A shallow run of helix and loop, furnished largely with nonpolar side chains, poses an awkward problem: a binder has to displace water from the greasy parts without stranding the polar groups among them. The site here, on a ferredoxin from Thermococcaceae, was such a surface, and the binder was a nanobody. All structures and binding outcomes below were computed, not measured.

Target sequence: MKRVLHVDYSLCIGCETCQGICEFLHHGKPNIKIYYTMSGLPIPINCRHCEKAPCMDVCPSGAIYKDHDGAVIIDPDKCIGCYMCLAVCPFGVPSFDVKVKAVTKCNMCANRRELGLAPACSEMCPAEAIFFGKPEEVEENIRKRTAEKIARERISLEAFESVGKML

Starting nanobody: QVQLQESGGGLEQPGGSLRLSCATSGVTGDILAIGWYRQAPGKQRELVATFFYNGRIYYADFVEGRFTISRDNAKNTVYLQMNGLRPEDTAVYYCHAFIRDYEDGPYYQYWGQGTQVTVSS

Predicted structure:
């Protein structure tokens, strides 16, 4: 049964909690990182676990496969260090891990999923910007979050307009 | 149009040598990987040796130092020098490449037609 991990960058506040917990759980290597644009906008960069995964297609040793959730996984024991996956990844996320001696990336927290838990980054995000679940559940949760954002913006605009009229 | 043309296969005695060649033509983009696969009857195709775009060279464990991949960029040719041939090396050897048409563009796989290597038992 396919499940997705989706990051809404418009909700991200740049706190780096997702990066920190991912680093803690994966022996000091974060597989989601916050990058800041020249204007200071925080952008979380992570593996998108693509439906048509180019990294899997180009892997010459067969180290890259999809698990039962559709998560794209690199088996470090089969990795030969060729970096073909990096060359074709539109997000540039595969990187060499000196402790594992292989290319690694986000595995959608496979160990946590085996215990019935969501990826830690989605559970710990204080801005609730990282969604995990079946596609229809994620779509519904995004719509709910967007509605709450719109409601707050309307309330803020009304408050601002009320202050202006008091003058 | 990209074409890969193998040559150099044939019949050899155990312990003998062969040199396979793969001439490439029609390449206008970047070669991400180029090398050799083999397929014995009734078996899946398996990687033998490959050059990668980052300068690394890979050899399968079964090669055990007996084969050497090389290239001549002036001739657009990749070679597989096969020494110490064994009967289990008997297979069709295919040249294979991943080629990207342009920077950040799509990539494609290309296969040659194969060349037969037979090592008598």
């Amino acid at each position: 049964m396919k499940r997705v991990l989706h990051v809404d960058y418009s909700l991200c506040i740049g706190c780096e909690t997702c990066q920190g917990i991912c680093e803690f759980l994966h022996h000091g290597k974060p597989n989601i990182k916050i990058y800041y644009t020249m204007s200071g906008l925080p952008i979380p960069i992570n593996c998108r676990h693509c439906e048509k995964a180019p990294c899997m297609d180009v892997c010459p040793s067969g180290a890259i496969y999809k698990d039962h959730d559709g998560a794209v996984i690199i088996d470090p024991d089969k990795c030969i260090g060729c970096y073909m996956c990096l060359a074709v990844c539109p997000f540039g996320v595969p990187s060499f891990d000196v402790k594992v001696k292989a290319v690694t990336k986000c595995n959608m927290c496979a160990n946590r999923r085996e215990l019935g838990l969501a990826p830690a980054c989605s559970e710990m995000c204080p801005a609730e910007a990282i969604f995990f679940g079946k596609p229809e559940e994620v779509e519904e949760n995004i719509r709910k979050r967007t509605a709450e954002k719109i409601a707050r913006e309307r309330i803020s605009l009304e408050a601002f307009e009320s202050v202006g009229k008091m003058l | 149009q990209v074409q890969l043309q193998e040559s150099g296969g044939g019949l050899e005695q155990p312990g003998g040598s062969l040199r396979l060649s793969c001439a490439t033509s029609g390449v206008t983009g970047d070669i991400l990987a180029i090398g050799w696969y083999r397929q014995a009857p009734g078996k899946q195709r398996e990687l033998v040796a490959t050059f990668f775009y980052n300068g690394r060279i890979y050899y399968a464990d079964f090669v055990e130092g007996r084969f050497t991949i090389s290239r001549d960029n002036a001739k657009n040719t990749v070679y597989l020098q096969m020494n110490g041939l064994r009967p289990e090396d008997t297979a069709v050897y295919y040249c294979h490449a991943f080629i990207r048409d342009y920077e950040d563009g799509p990539y494609y796989q290309y296969w040659g037609q194969g060349t037969q290597v037979t090592v008598s038992s």

Numbering runs sequentially along each chain, not by an antibody scheme. The target presented Asp57, Val58, Met84, Ala87 and Val88 on helices, and Pro60, Ile80, Gly81, Cys82 and Tyr83 on loops. Each step altered the best design so far and was judged against it.

Carrying p.Tyr58Met, the binder was predicted to attach less firmly. Its Tyr58, in CDR2, had rested against target Ile80, and the variant could not be placed with confidence. Methionine is also hydrophobic, but a flexible chain may have been a poor substitute for a flat ring.

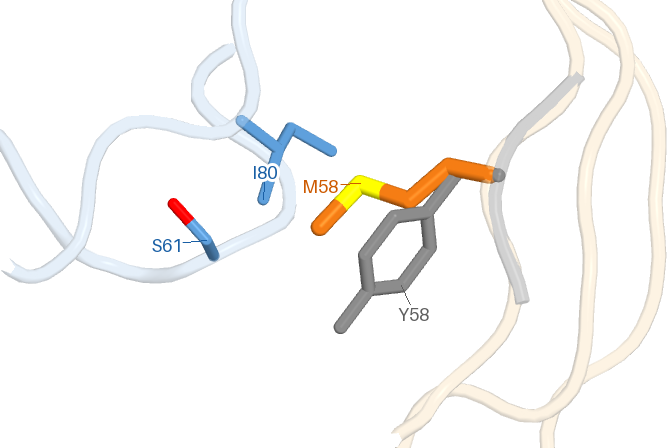
p.Tyr58Met laid onto the earlier pose near target Ser61 and Ile80, with the old side chain gray, the new one orange and target residues blue. Dashes in these pictures mark polar contacts in a single prediction; a bond that most other predictions lack is treated as absent in the text.

According to the prediction, the variant with p.Leu32Phe and p.Tyr53Glu bound worse. Binder Leu32, in CDR1, had touched target Met84, while Tyr53, in CDR2, had hydrogen-bonded to the backbone of target Tyr83 and lain against Tyr83, Met84 and Ala87. No reliable pose emerged. A carboxylate would be costly to bury there, though neither change was isolated.

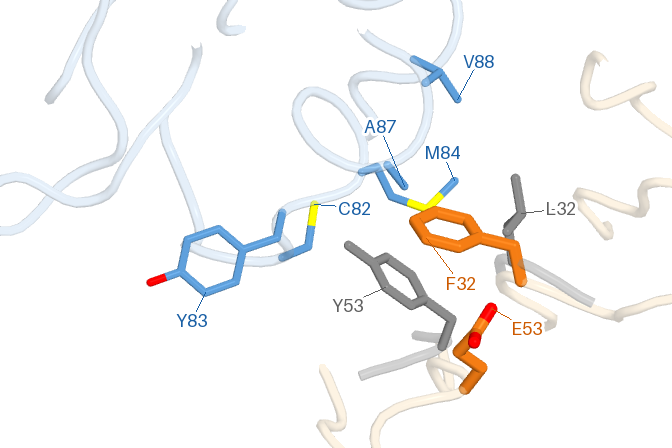
p.Leu32Phe and p.Tyr53Glu on the earlier pose, near target Tyr83, Met84 and Ala87.

With p.Phe52Ala and p.Asn54Asp, predicted affinity diminished. In CDR2, Phe52 had spanned target Pro60, Ile80, Cys82 and Met84, and Asn54 had hydrogen-bonded to the Cys82 backbone. Alanine removed the ring and aspartate removed a side-chain hydrogen-bond donor, so either could have left the pose as uncertain as it was.

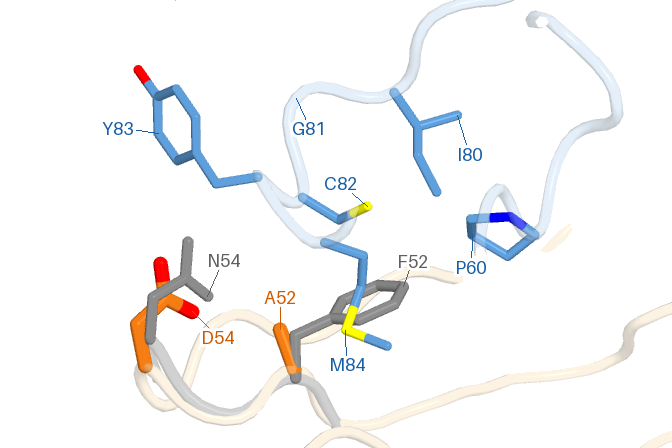
p.Phe52Ala and p.Asn54Asp on the earlier pose, near target Pro60, Ile80, Cys82 and Met84.

In silico, the affinity of the p.Tyr58Ser variant declined, and its placement was doubtful. Serine kept a hydroxyl but offered little to cover target Ile80. Together with the methionine result, this suggested that the ring mattered.

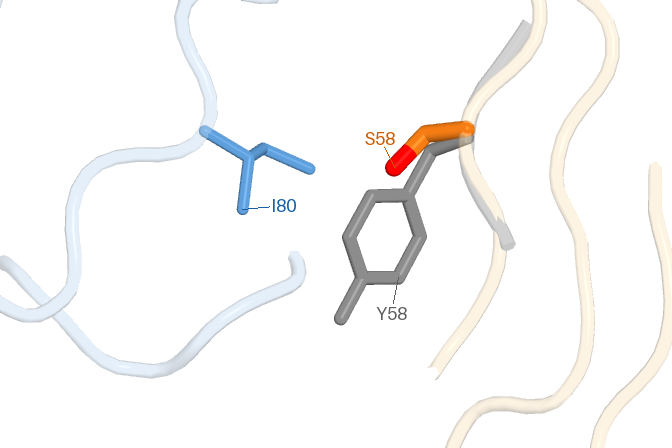
p.Tyr58Ser on the earlier pose, beside target Ile80.

Carrying p.Tyr53Val and p.Tyr107Arg, the binder was expected to hold less firmly. Its Tyr107, in CDR3, had lain against target Pro54, Val58 and Val88 and hydrogen-bonded to Asp57. Arginine might have paired with that aspartate, but no convincing complex formed. Valine also gave up the reach and hydrogen bond of Tyr53, so the cause remained ambiguous.

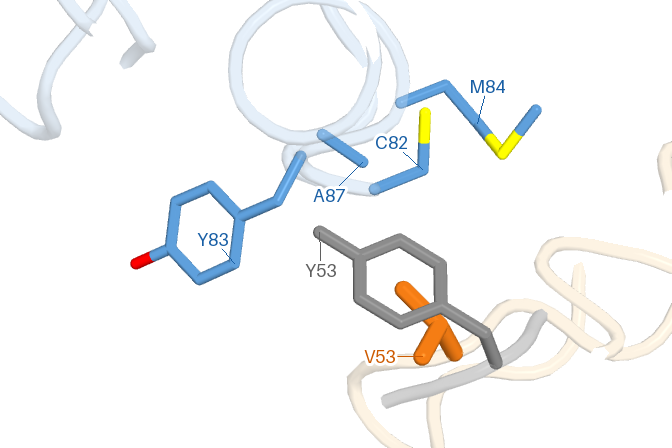
p.Tyr53Val near target Tyr83, Met84 and Ala87.

The prediction had the variant with p.Phe52His and p.Tyr107Phe binding worse, without a dependable pose. Histidine brought a smaller, more polar ring to the nonpolar patch around target Ile80, and phenylalanine lacked the hydroxyl that had probably engaged target Asp57. Either might have been responsible.

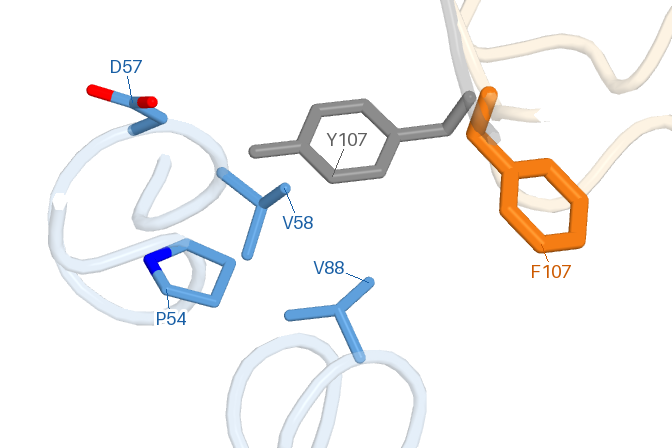
p.Tyr107Phe on the earlier pose, among target Pro54, Asp57, Val58 and Val88.

For p.Phe52His with p.Tyr107Arg, computed affinity diminished and the position on the target was unresolved. Both changes put polar groups where aromatic rings had covered nonpolar surface, but neither had been tried alone.

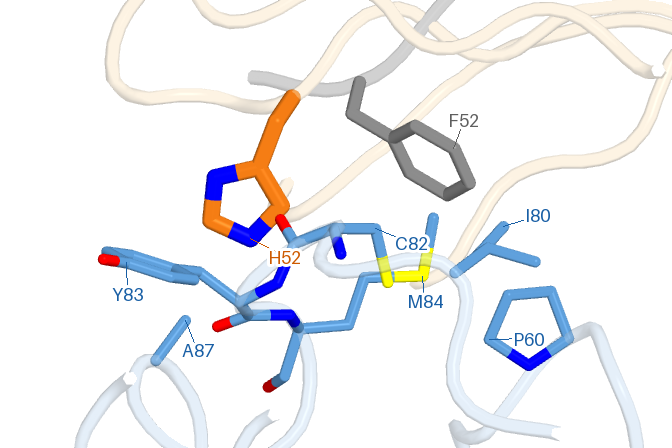
p.Phe52His near target Pro60, Ile80, Cys82 and Met84.

In silico, p.Arg100Val lowered affinity and left no trustworthy pose. Arg100, in CDR3, had hydrogen-bonded to the backbone of target Ala87. A valine side chain cannot do that, which plausibly explained the loss.

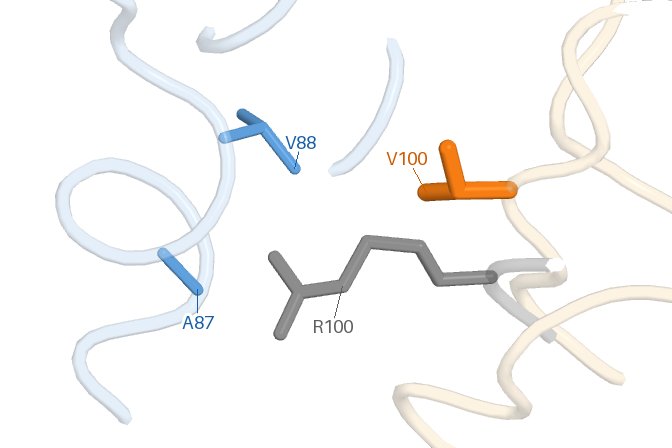
p.Arg100Val near target Ala87 and Val88.

Carrying p.Arg56His, the binder was predicted to attach more firmly. Arg56, in CDR2, had touched target Gly81 and hydrogen-bonded to its backbone, whereas histidine bonded to the backbone of Ile80. The shorter side chain may have fitted this loop better in this pose. The change was carried forward.

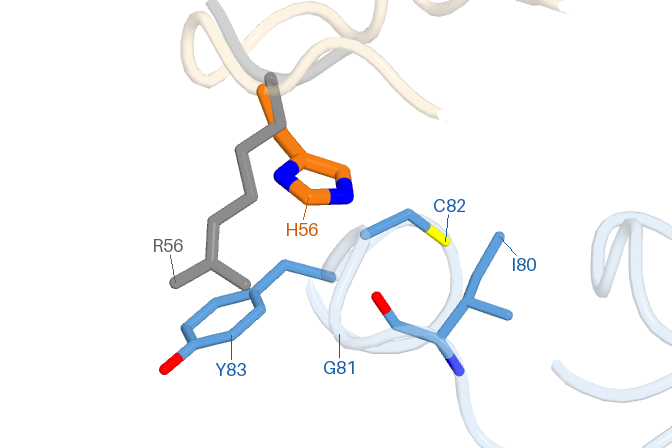
p.Arg56His beside target Ile80, Gly81 and Cys82.

According to the prediction, the variant with p.Leu32Tyr and p.Glu103Asp bound better, and both changes were kept. Tyr32 preserved the contact with target Met84 and added a hydrogen bond to the Cys82 backbone. Position 103, in CDR3, had no steady contact before or after, making tyrosine the likelier, though unproven, contributor. The pose also shifted. Binder Tyr37, in the framework, met target Pro60, and Phe98, in CDR3, reached Ala87 and Val88. Binder Ala33 left Met84, and Phe52 left both Pro60 and Met84.

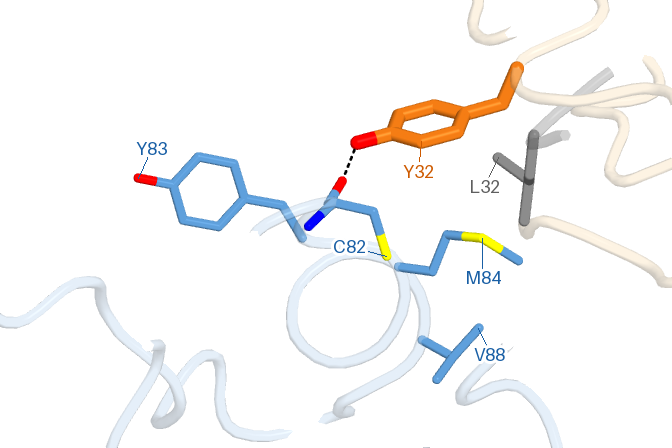
p.Leu32Tyr near target Cys82, Tyr83 and Met84.

With p.Tyr32Asp and p.His56Arg, predicted affinity fell sharply, and no credible pose remained. Binder His56 had already lost steady contact in the shifted complex, so suspicion rested more on aspartate, which replaced the ring against target Met84 with a short, charged group.

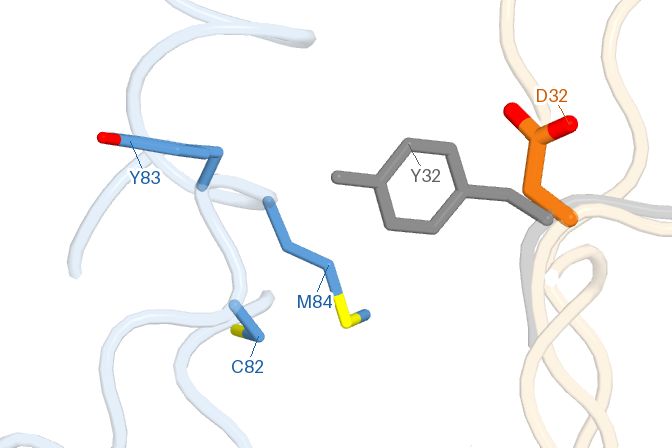
p.Tyr32Asp on the earlier pose, near target Cys82, Tyr83 and Met84.

In silico, the variant with p.Phe98Leu and p.Tyr107Leu declined steeply and could not be positioned reliably. Binder Phe98 had covered target Met84, Ala87 and Val88, and Tyr107 by then touched Ala87. Two leucines kept the hydrophobicity but perhaps lacked the breadth to cover this helix.

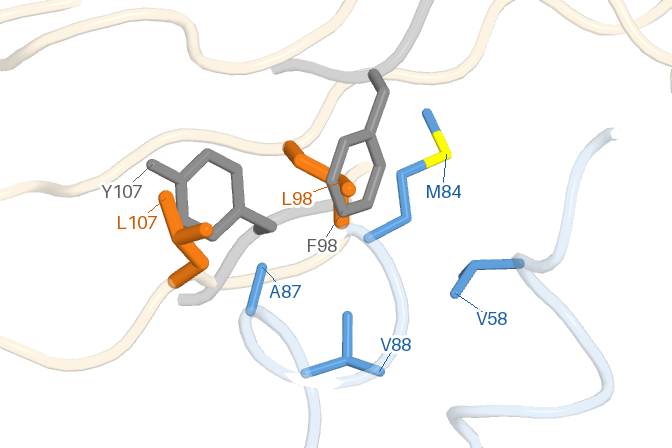
p.Phe98Leu and p.Tyr107Leu near target Val58, Met84, Ala87 and Val88.

Carrying p.Tyr32Phe and p.Tyr58Gly, the binder was expected to attach far less firmly, with its pose in doubt. Phenylalanine lacked the hydroxyl that presumably bonded to target Cys82, and glycine left no side chain against Ile80. Since position 58 had already proved sensitive, this step could not establish the hydroxyl's worth.

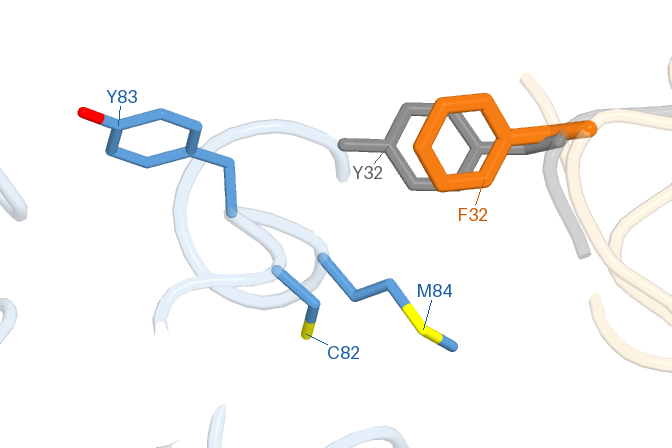
p.Tyr32Phe on the earlier pose, near target Cys82, Tyr83 and Met84.

According to the prediction, the p.Tyr32Ile variant bound far worse and had no well-defined placement. This single change showed that the design depended on Tyr32. Isoleucine, although nonpolar, offered neither a ring for target Met84 nor a hydroxyl for the Cys82 backbone, and either might have been missed.

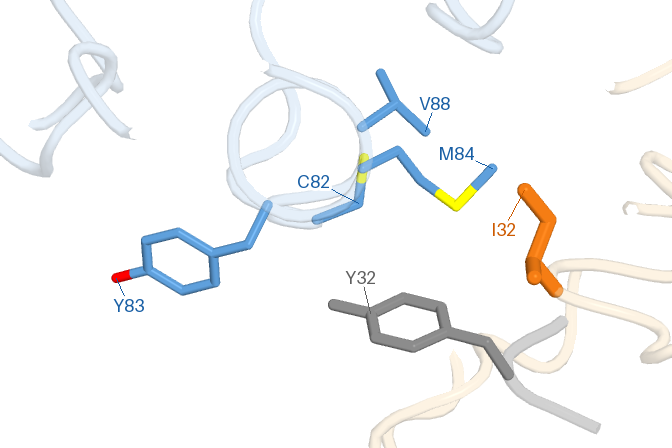
p.Tyr32Ile near target Cys82, Met84 and Val88.

With p.His56Arg and p.Pro106Arg, predicted affinity improved, and both were carried forward. The restored Arg56 hydrogen-bonded to the backbone of target Ile80, perhaps because its length suited the shifted pose. Position 106, in CDR3, made no steady contact as either residue, but replacing proline could have altered the loop, so the credit could not be divided.

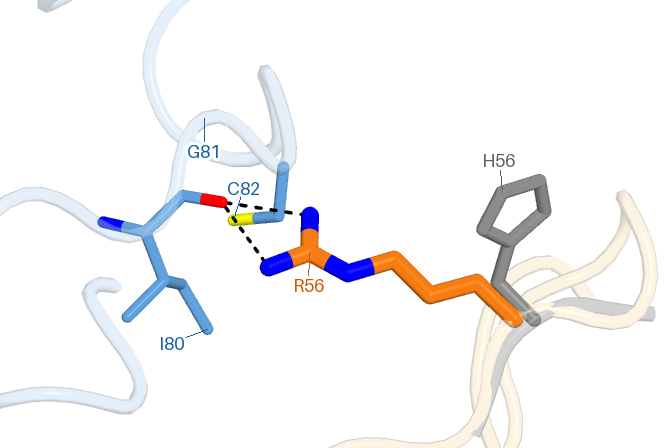
p.His56Arg beside target Ile80, Gly81 and Cys82.

In silico, affinity dropped a long way with p.Phe52Leu and p.Tyr107Leu, and the complex became uncertain. Binder Phe52 had been lying against target Ile80 and Cys82, and Tyr107 against Ala87. Leucines again seemed poor replacements for rings, though p.Tyr107Leu was common to both such pairs and might have explained both.

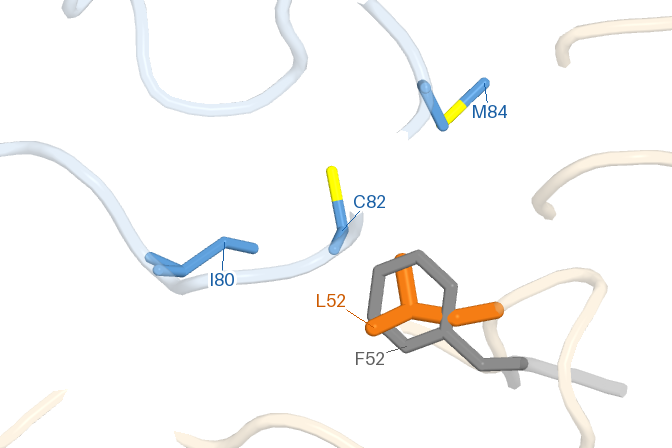
p.Phe52Leu near target Ile80, Cys82 and Met84.

Carrying p.Asp101Tyr and p.Arg106Pro, the binder was predicted to hold far less firmly, with no secure pose. Neither CDR3 residue had steadily touched the target, so contacts did not explain this. An effect on loop shape was possible.

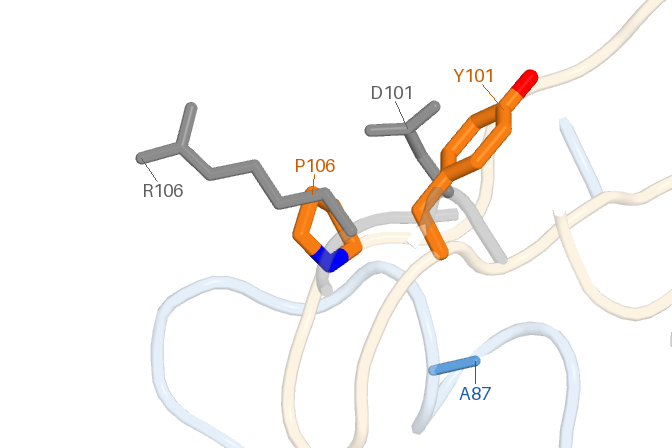
p.Asp101Tyr and p.Arg106Pro on the earlier pose, with target Ala87.

According to the prediction, the p.Ile34Val variant bound about as well as the best design so far. Neither side chain at this CDR1 position made steady target contact, consistent with a small trim having little effect. The change was not kept.

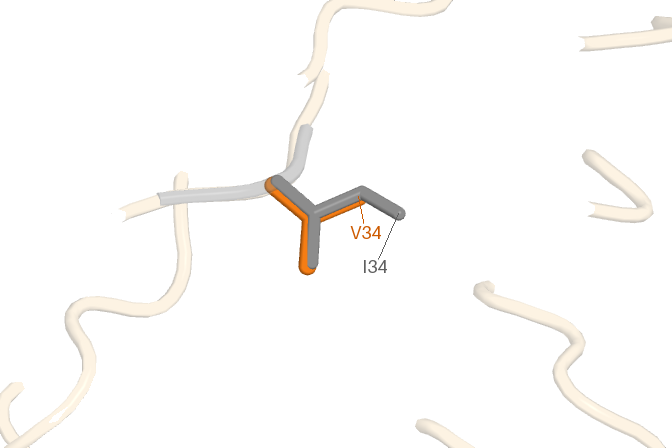
p.Ile34Val, with no target residue close enough to draw.

The best design overall carried p.Leu32Tyr, p.Glu103Asp and p.Pro106Arg, with position 56 back at arginine. It was predicted to bind far better than the start, although its modelled interface was only moderately confident.

Final nanobody: QVQLQESGGGLEQPGGSLRLSCATSGVTGDIYAIGWYRQAPGKQRELVATFFYNGRIYYADFVEGRFTISRDNAKNTVYLQMNGLRPEDTAVYYCHAFIRDYDDGRYYQYWGQGTQVTVSS

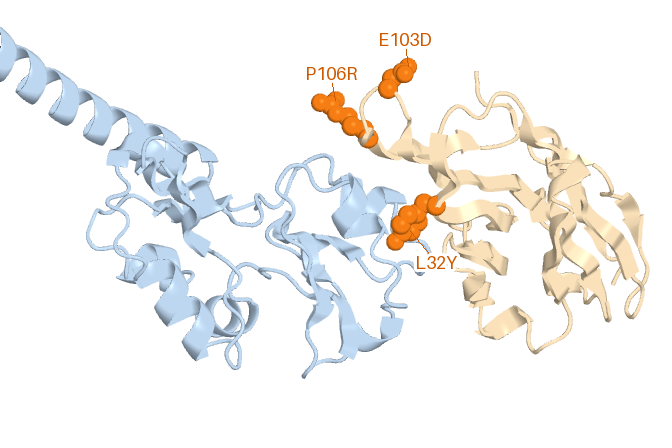
The whole final complex, with the target pale blue, the binder pale orange and side chains differing from the start as orange spheres.

The predictions favored aromatic cover for this target's nonpolar surface, combined with hydrogen bonds to its loop backbone. Binder Tyr32 supplied both, at target Met84 and Cys82. Phe52 and Tyr58 covered target Ile80, Phe98 spread across Val58, Met84, Ala87 and Val88, and Tyr107 met Ala87. Framework Tyr37 and Leu47 rested on target Pro60, and Gln109 hydrogen-bonded to Asp57, though these three were never varied. Position 56 appeared to suit a polar side chain able to reach the Ile80 backbone, with the choice of histidine or arginine depending on context.

The case for tyrosine was clearest at binder positions 32 and 58, where single changes were tested, while that for the other rings rested on paired changes. The predictions argued against swapping these rings for aliphatic, small or charged residues, against valine at position 100 in the starting pose, and against assuming that CDR3 residues without target contacts were free to change.